# A nanobody against a bacterial macro domain-containing protein

The surface covered by this nanobody lay on strands near the two ends of a bacterial macro domain-containing protein, together with the adjoining loops. Every structure and binding outcome described here was computed, and none was measured.

Target sequence: MPSFFVSGDLLRQEGLDALAHGCNCAGAMGKGIAVEFRARFPKMYAEYKQRCADGRFGLGDVFTWTEGGMTVFNLGTQKTWRTKAELGSLESAVVKMVQEAEAKGLERVGLPRIGAGLGGLPWESVRALLLRIGERTRVNLVVFEDFVPGVTVELS

Starting nanobody: QVQLQESGGGLVQTGGSLRLSCKASGRWSSLYEVAWSRQAPGKQREFVASINLNVPIKYYSGSVKGRFTVSRDNAKETVYLQMNDLKPEDSAVYYCAAAEYPVVVDNFEGYKYWGRGTQVTVSS

Modelled complex:
């Protein structure tokens, strides 16, 4: 299943079964798209902080939250908010996420440019990784490559 | 090279429907994406909808989502905009545009070919 690379606004897009984003393992959602995830899912944020404090969320891990029919995959991509993402850890987390999404029967998972912005990974490397993983799963990875507020995507 | 011609505009009552056509002449197979934009007097041009001709992706502005549908007919080399539940705020000149390469959908500088536009007027 090829990954779709689209324009739009991940958190306002309808028709997604799940959302994903990259997280540090230090319990902060203070910059970038993480602020919007924290604002929309405050109970999720509280649990994420607890897991970080207890050492139960590390690089390559997935913390999965389900609320109101939406599943959120929190991917451990940075050790702290000050450290860069690691491509191997990102790959491990995305593979685990896809396996869990398949087991849960989730069809469409929306992602931003995970690991590339604040995480510092070259986007072309992450993009290639997402293409490879997408080829090996039934899950549709819908990657919001360009932020375009006020525009929605329709996949057929 | 491609030339685009819009048709199907006109006067319609609030709540009515229109179907716009964007006929491409020339190298249809070179086109990657076709978009609709509109401009009302005194306003900036705004993105309406687009259709990718290579992958099954369509885009809609929030103001038209659920009311407008973009589609294509490869045999007729035509892209359509079906406009339902029209409102006075939809009154504008509607333009189709096309690109041969990937574009960010609301970046009008990325579209190489433009039609002359067709007027849509929605009366109260």

Residues are numbered sequentially along each chain, without an antibody scheme. In the starting model, the nanobody's P56, K58, Y60 and G62 formed backbone hydrogen bonds with target S156, E154, T152 and G150, much like a paired strand. Its I57 and Y59, in CDR2, covered a largely hydrophobic patch, while CDR3 reached target D146 and V148. Each design was built on and compared with the reference, the best design up to that point, which was initially the starting nanobody.

## I57P/Y59D

I57P/Y59D gave a large predicted loss. I57 had rested on target F4 and L155, while Y59 had covered target V6, S7, V151 and V153 and hydrogen-bonded to the S7 backbone. The design could not be placed reliably. Proline may have distorted the strand, and aspartate probably suited the nonpolar patch poorly.

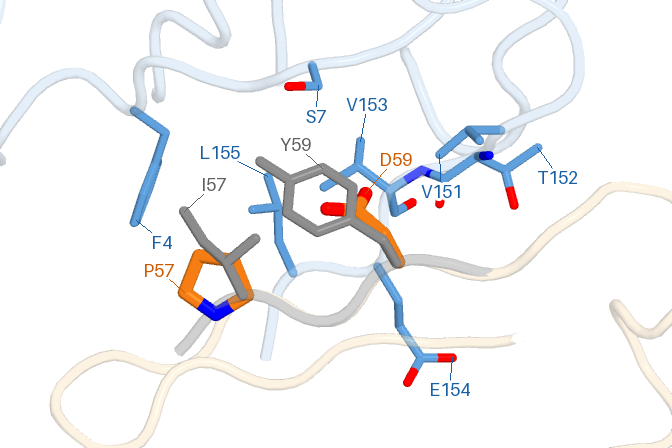
I57P/Y59D is overlaid on the reference pose near target F4, V153 and L155, with old side chains gray, new ones orange and target residues blue. These views use one predicted model apiece and draw its polar contacts as dashes; the discussion ignores those that don't recur across predictions.

## I57M/V104I

I57M/V104I came out behind in the prediction. M57 kept target L155 but traded F4 for V6, and I104 in CDR3 lay against target D146 as valine had. The hydrogen bond from the nanobody's Y60 backbone to target T152 disappeared, suggesting that even conservative substitutions could disturb the strand pairing.

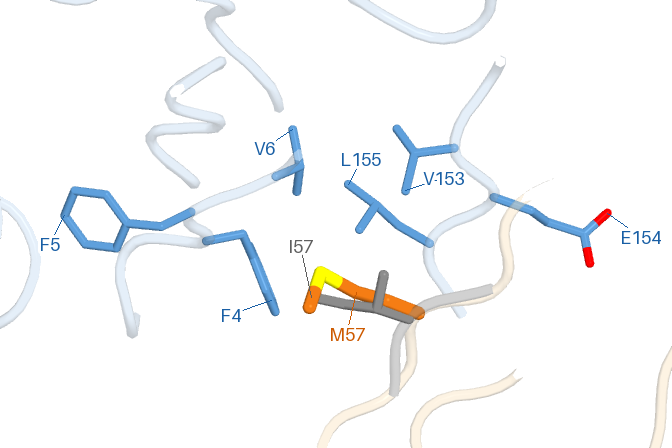
I57M is shown with target F4, V6 and L155.

## I57V/K58I

With I57V/K58I, the nanobody was predicted to bind worse. It adopted a different pose, with V57 against target E91 and S92 instead of F4 and L155. I58 had no lasting contact, whereas K58 had paired with the target E154 backbone. Both side chains favor strands, but that did not preserve the site.

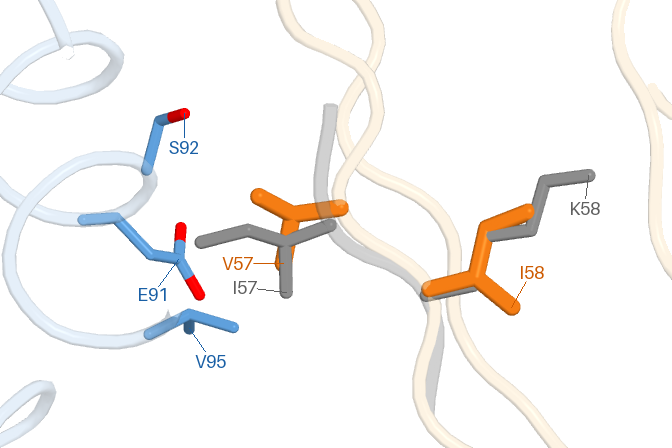
I57V/K58I is shown near target E91, S92 and V95, with the old binder overlaid on the new pose.

## K58T/Y59D

K58T/Y59D fell far behind in the prediction. No dependable pose emerged. Threonine could in principle have kept K58's backbone bond to target E154, but aspartate could not replace the ring over target V6, V151 and V153. That made Y59D the likelier cause, though it was not tested alone.

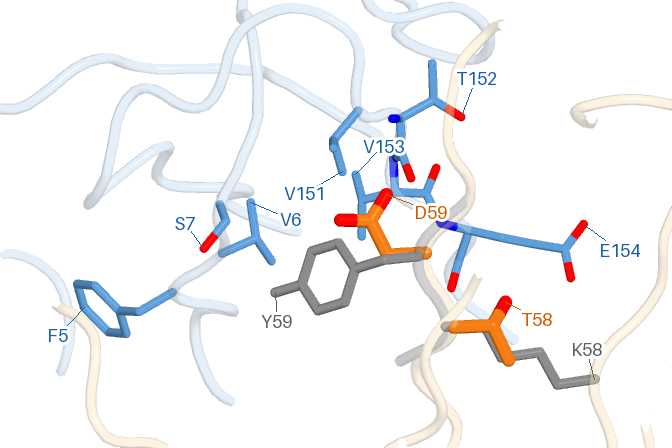
K58T/Y59D is overlaid on the reference pose beside target V6, V153 and E154.

## P56F/K58R

The outcome for P56F/K58R was a predicted loss. R58 kept the backbone pairing, adding a salt bridge to target E154 and a hydrogen bond to the S156 backbone. F56 retained its own backbone bond to S156 but lost proline's packing on target F4 and S156. The new polar contacts did not carry the pair.

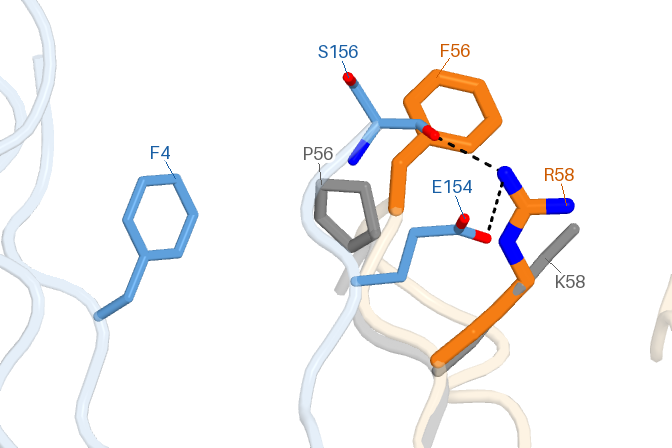
P56F/K58R is shown with target F4, E154 and S156.

## P56D/D106E

P56D/D106E was predicted to bind much worse. P56 had lain against target F4 and S156, and D106 in CDR3 against target V148. The new complex was too uncertain to read. Replacing a rigid, nonpolar ring with a charge beside F4 was plausibly costly, although the longer acid at 106 may have contributed.

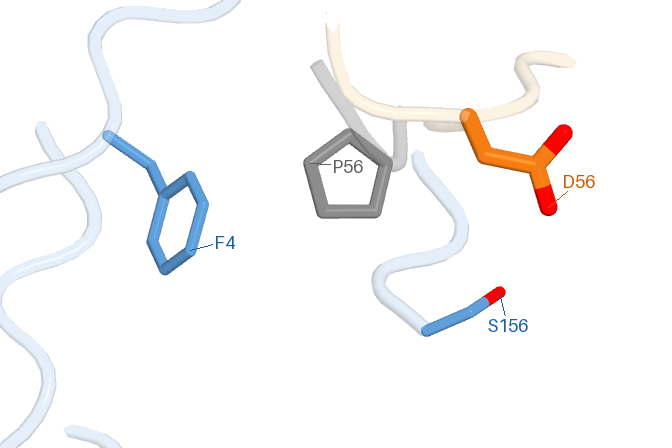
P56D is overlaid on the reference pose next to target F4 and S156.

## V104A/K112D

A large predicted loss followed V104A/K112D. A104 lost valine's contact with target D146, and CDR3 position 112 had no persistent contact before or after. The nanobody's V105 gained target S7, but D106 left V148 and Y60 lost a hydrogen bond to T152. The charge reversal may have shifted CDR3 or been unfavorable near the acidic target loop.

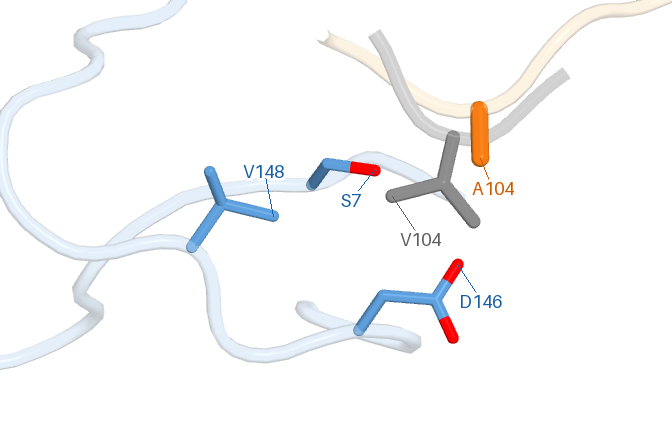
V104A is shown with target S7, D146 and V148.

## P56Q/V105I

In the prediction, P56Q/V105I came out far behind. It had no credible pose. Glutamine removed the proline ring that had met target F4, while isoleucine enlarged a CDR3 residue that had only grazed target S7, V148 and V151. Lost rigidity or crowding could each have been responsible.

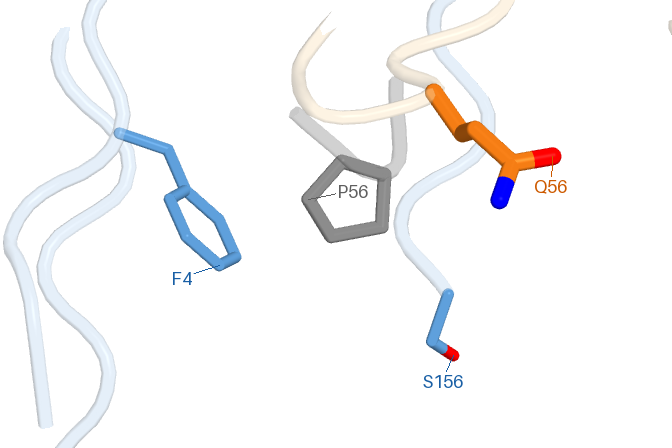
P56Q is shown with target F4 and S156.

## I57W/D106M

I57W/D106M produced a large predicted loss. Its placement was unresolved. Tryptophan may have been too bulky for isoleucine's place against target F4 and L155, and methionine removed the charge from the residue lying on target V148. Added hydrophobic bulk was evidently not enough.

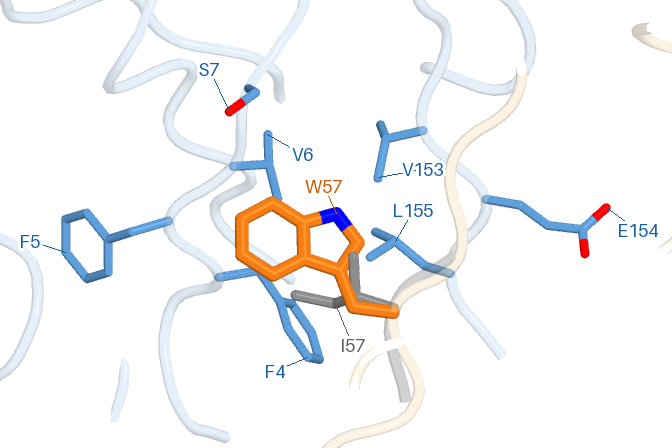
I57W is overlaid on the reference pose among target F4, V6 and L155.

## Y59F/V105L

The nanobody carrying Y59F/V105L was predicted to bind much worse. No trustworthy complex was obtained. Phenylalanine kept the ring but lacked the hydroxyl, the likely partner of the target S7 backbone. Leucine also added bulk near S7, so the loss could not be assigned to the hydroxyl alone.

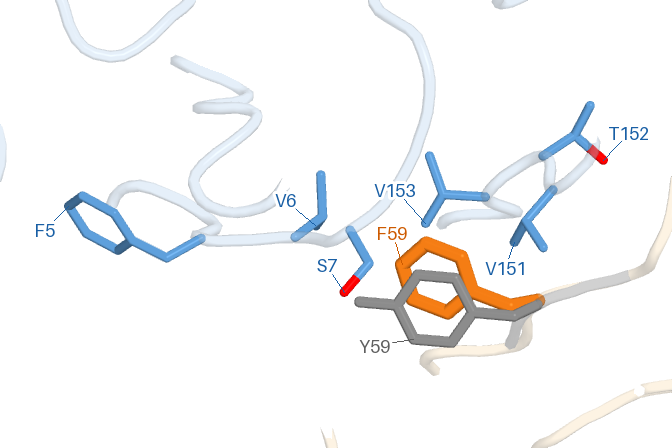
Y59F is overlaid on the reference pose by target V6, S7 and V153.

## I57P/Y59F

I57P/Y59F ended far behind in the prediction. It too lacked a reliable pose. Beyond removing the tyrosine hydroxyl near target S7, it replaced the isoleucine on target F4 and L155 with a residue ill suited to strands. Both substitutions had appeared in earlier large losses, leaving their shares unclear.

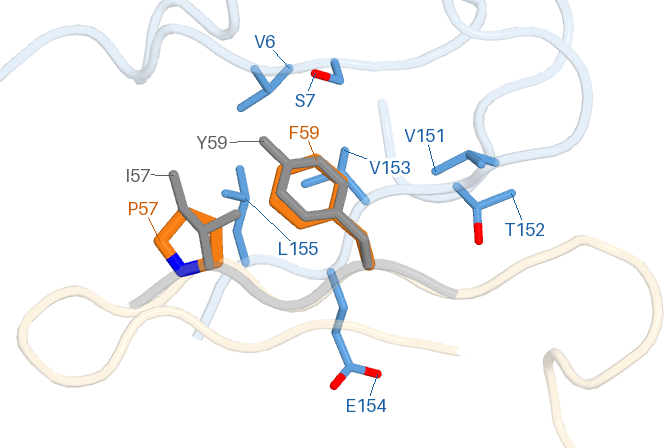
I57P/Y59F is overlaid on the reference pose near target S7, V153 and L155.

## P102N/V103I

P102N/V103I gave a predicted gain. Neither CDR3 position had held a lasting contact before. Now N102 brushed target E145, I103 brushed target S7, and the unchanged V105 settled against S7. Removing proline may have let the loop sit closer, though the two substitutions were not separated. This design became the reference.

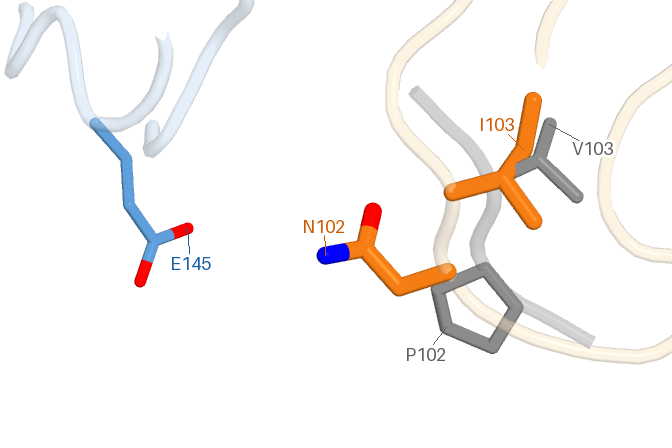
P102N/V103I is shown with target E145.

## K58R/V104L

Against the new reference, K58R/V104L came out behind in the prediction. R58 again kept the backbone pairing, formed a salt bridge with target E154 and hydrogen-bonded to S156. L104 stayed on target D146, but the nanobody's D106 lost V148, perhaps because the larger side chain displaced the loop.

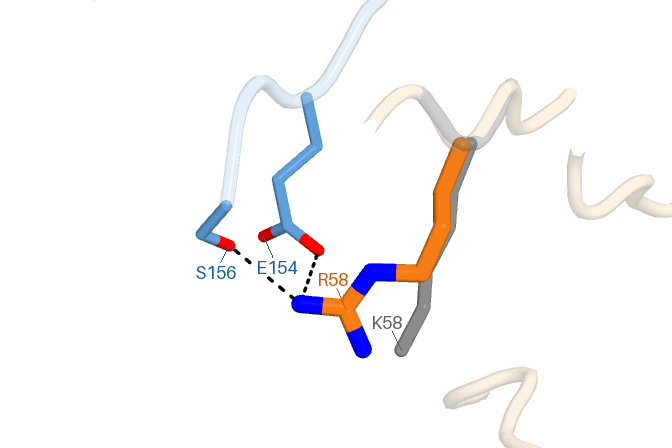
K58R is shown with target E154 and S156.

## K58L/Y59S

For K58L/Y59S, the predicted loss was large. The model did not settle on a pose. Leucine removed the positive charge near target E154. Serine offered a hydroxyl, but probably lacked the reach to meet the target S7 backbone or cover V6, V151 and V153 as tyrosine had.

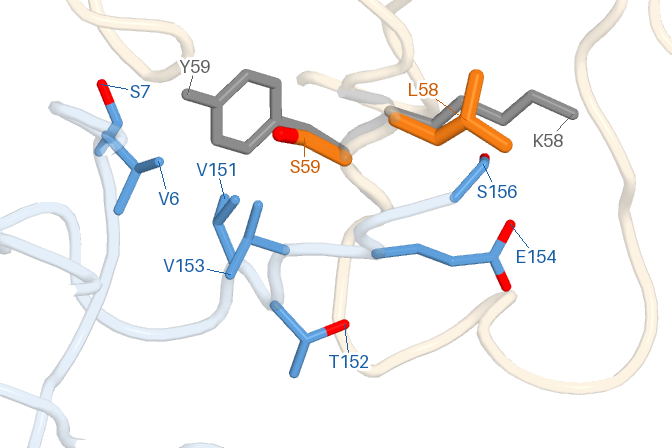
K58L/Y59S is overlaid on the reference pose beside target S7, V153 and E154.

## V55A/V104A

V55A/V104A was predicted to bind better. A55 in CDR2 met target F4, which valine had not held, and A104 stayed on target D146 while adding a hydrogen bond through its backbone. The nanobody's I57 gained target V6, N102 hydrogen-bonded to E145, and the V105 backbone bonded to S7. Smaller side chains may have allowed a closer approach. Since V104A had accompanied a large predicted loss with K112D, any benefit appeared to depend on context. This design became the reference.

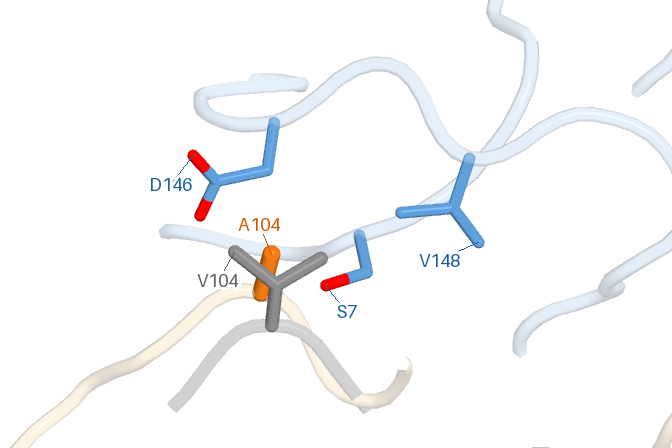
V104A is shown with target S7, D146 and V148.

## Y59G/V105T

Y59G/V105T came out far behind in the prediction. Its pose could not be established. Glycine removed the whole side chain covering target V6, V151 and V153 and probably loosened the strand. Threonine kept valine's shape but added polarity where V105 had rested on target S7.

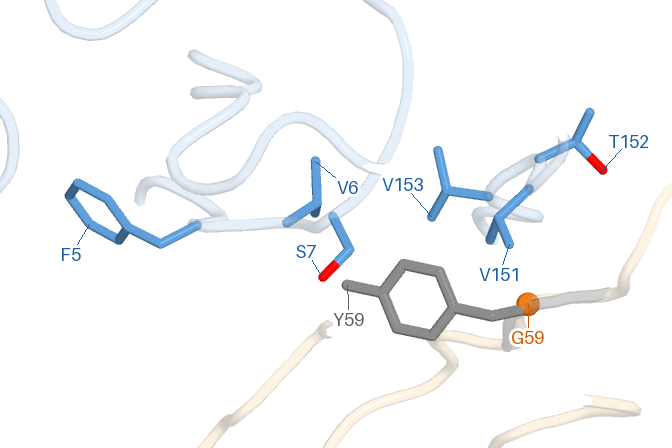
Y59G is overlaid on the reference pose near target V6, S7, V151 and V153.

## The resulting design

The best design overall carried V55A/P102N/V103I/V104A. It had a confidently modelled interface and was predicted to bind far better than the start.

Final nanobody: QVQLQESGGGLVQTGGSLRLSCKASGRWSSLYEVAWSRQAPGKQREFVASINLNAPIKYYSGSVKGRFTVSRDNAKETVYLQMNDLKPEDSAVYYCAAAEYNIAVDNFEGYKYWGRGTQVTVSS

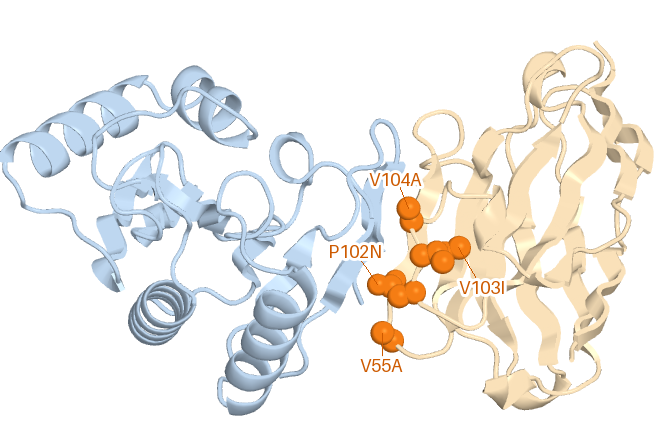
The final complex is shown with the target pale blue, the binder pale orange and the side chains that differ from the start as orange spheres.

## What this target wants from a binder

The predictions favored an intact backbone pairing between nanobody positions 56, 58, 60 and 62 and target S156, E154, T152 and G150. They favored a rigid proline at 56 against target F4, a medium branched hydrophobe, isoleucine, at 57 against F4, V6 and L155, and tyrosine at 59 to cover the valines and bond to S7. Framework F47 and K65 added packing on target V151 and T152.

Predicted gains came around this core, with alanine at 55 and 104, and asparagine at 102, facing target E145, alongside isoleucine at 103. V105 and D106 were best retained against target S7 and V148.

The predictions disfavored every design that altered positions 56 to 59, even when arginine at 58 added a salt bridge. Designs with larger residues at 104, replacements at 105 or 106, or K112D also fell behind. All substitutions were made in pairs, so these preferences for individual residues remain inferences.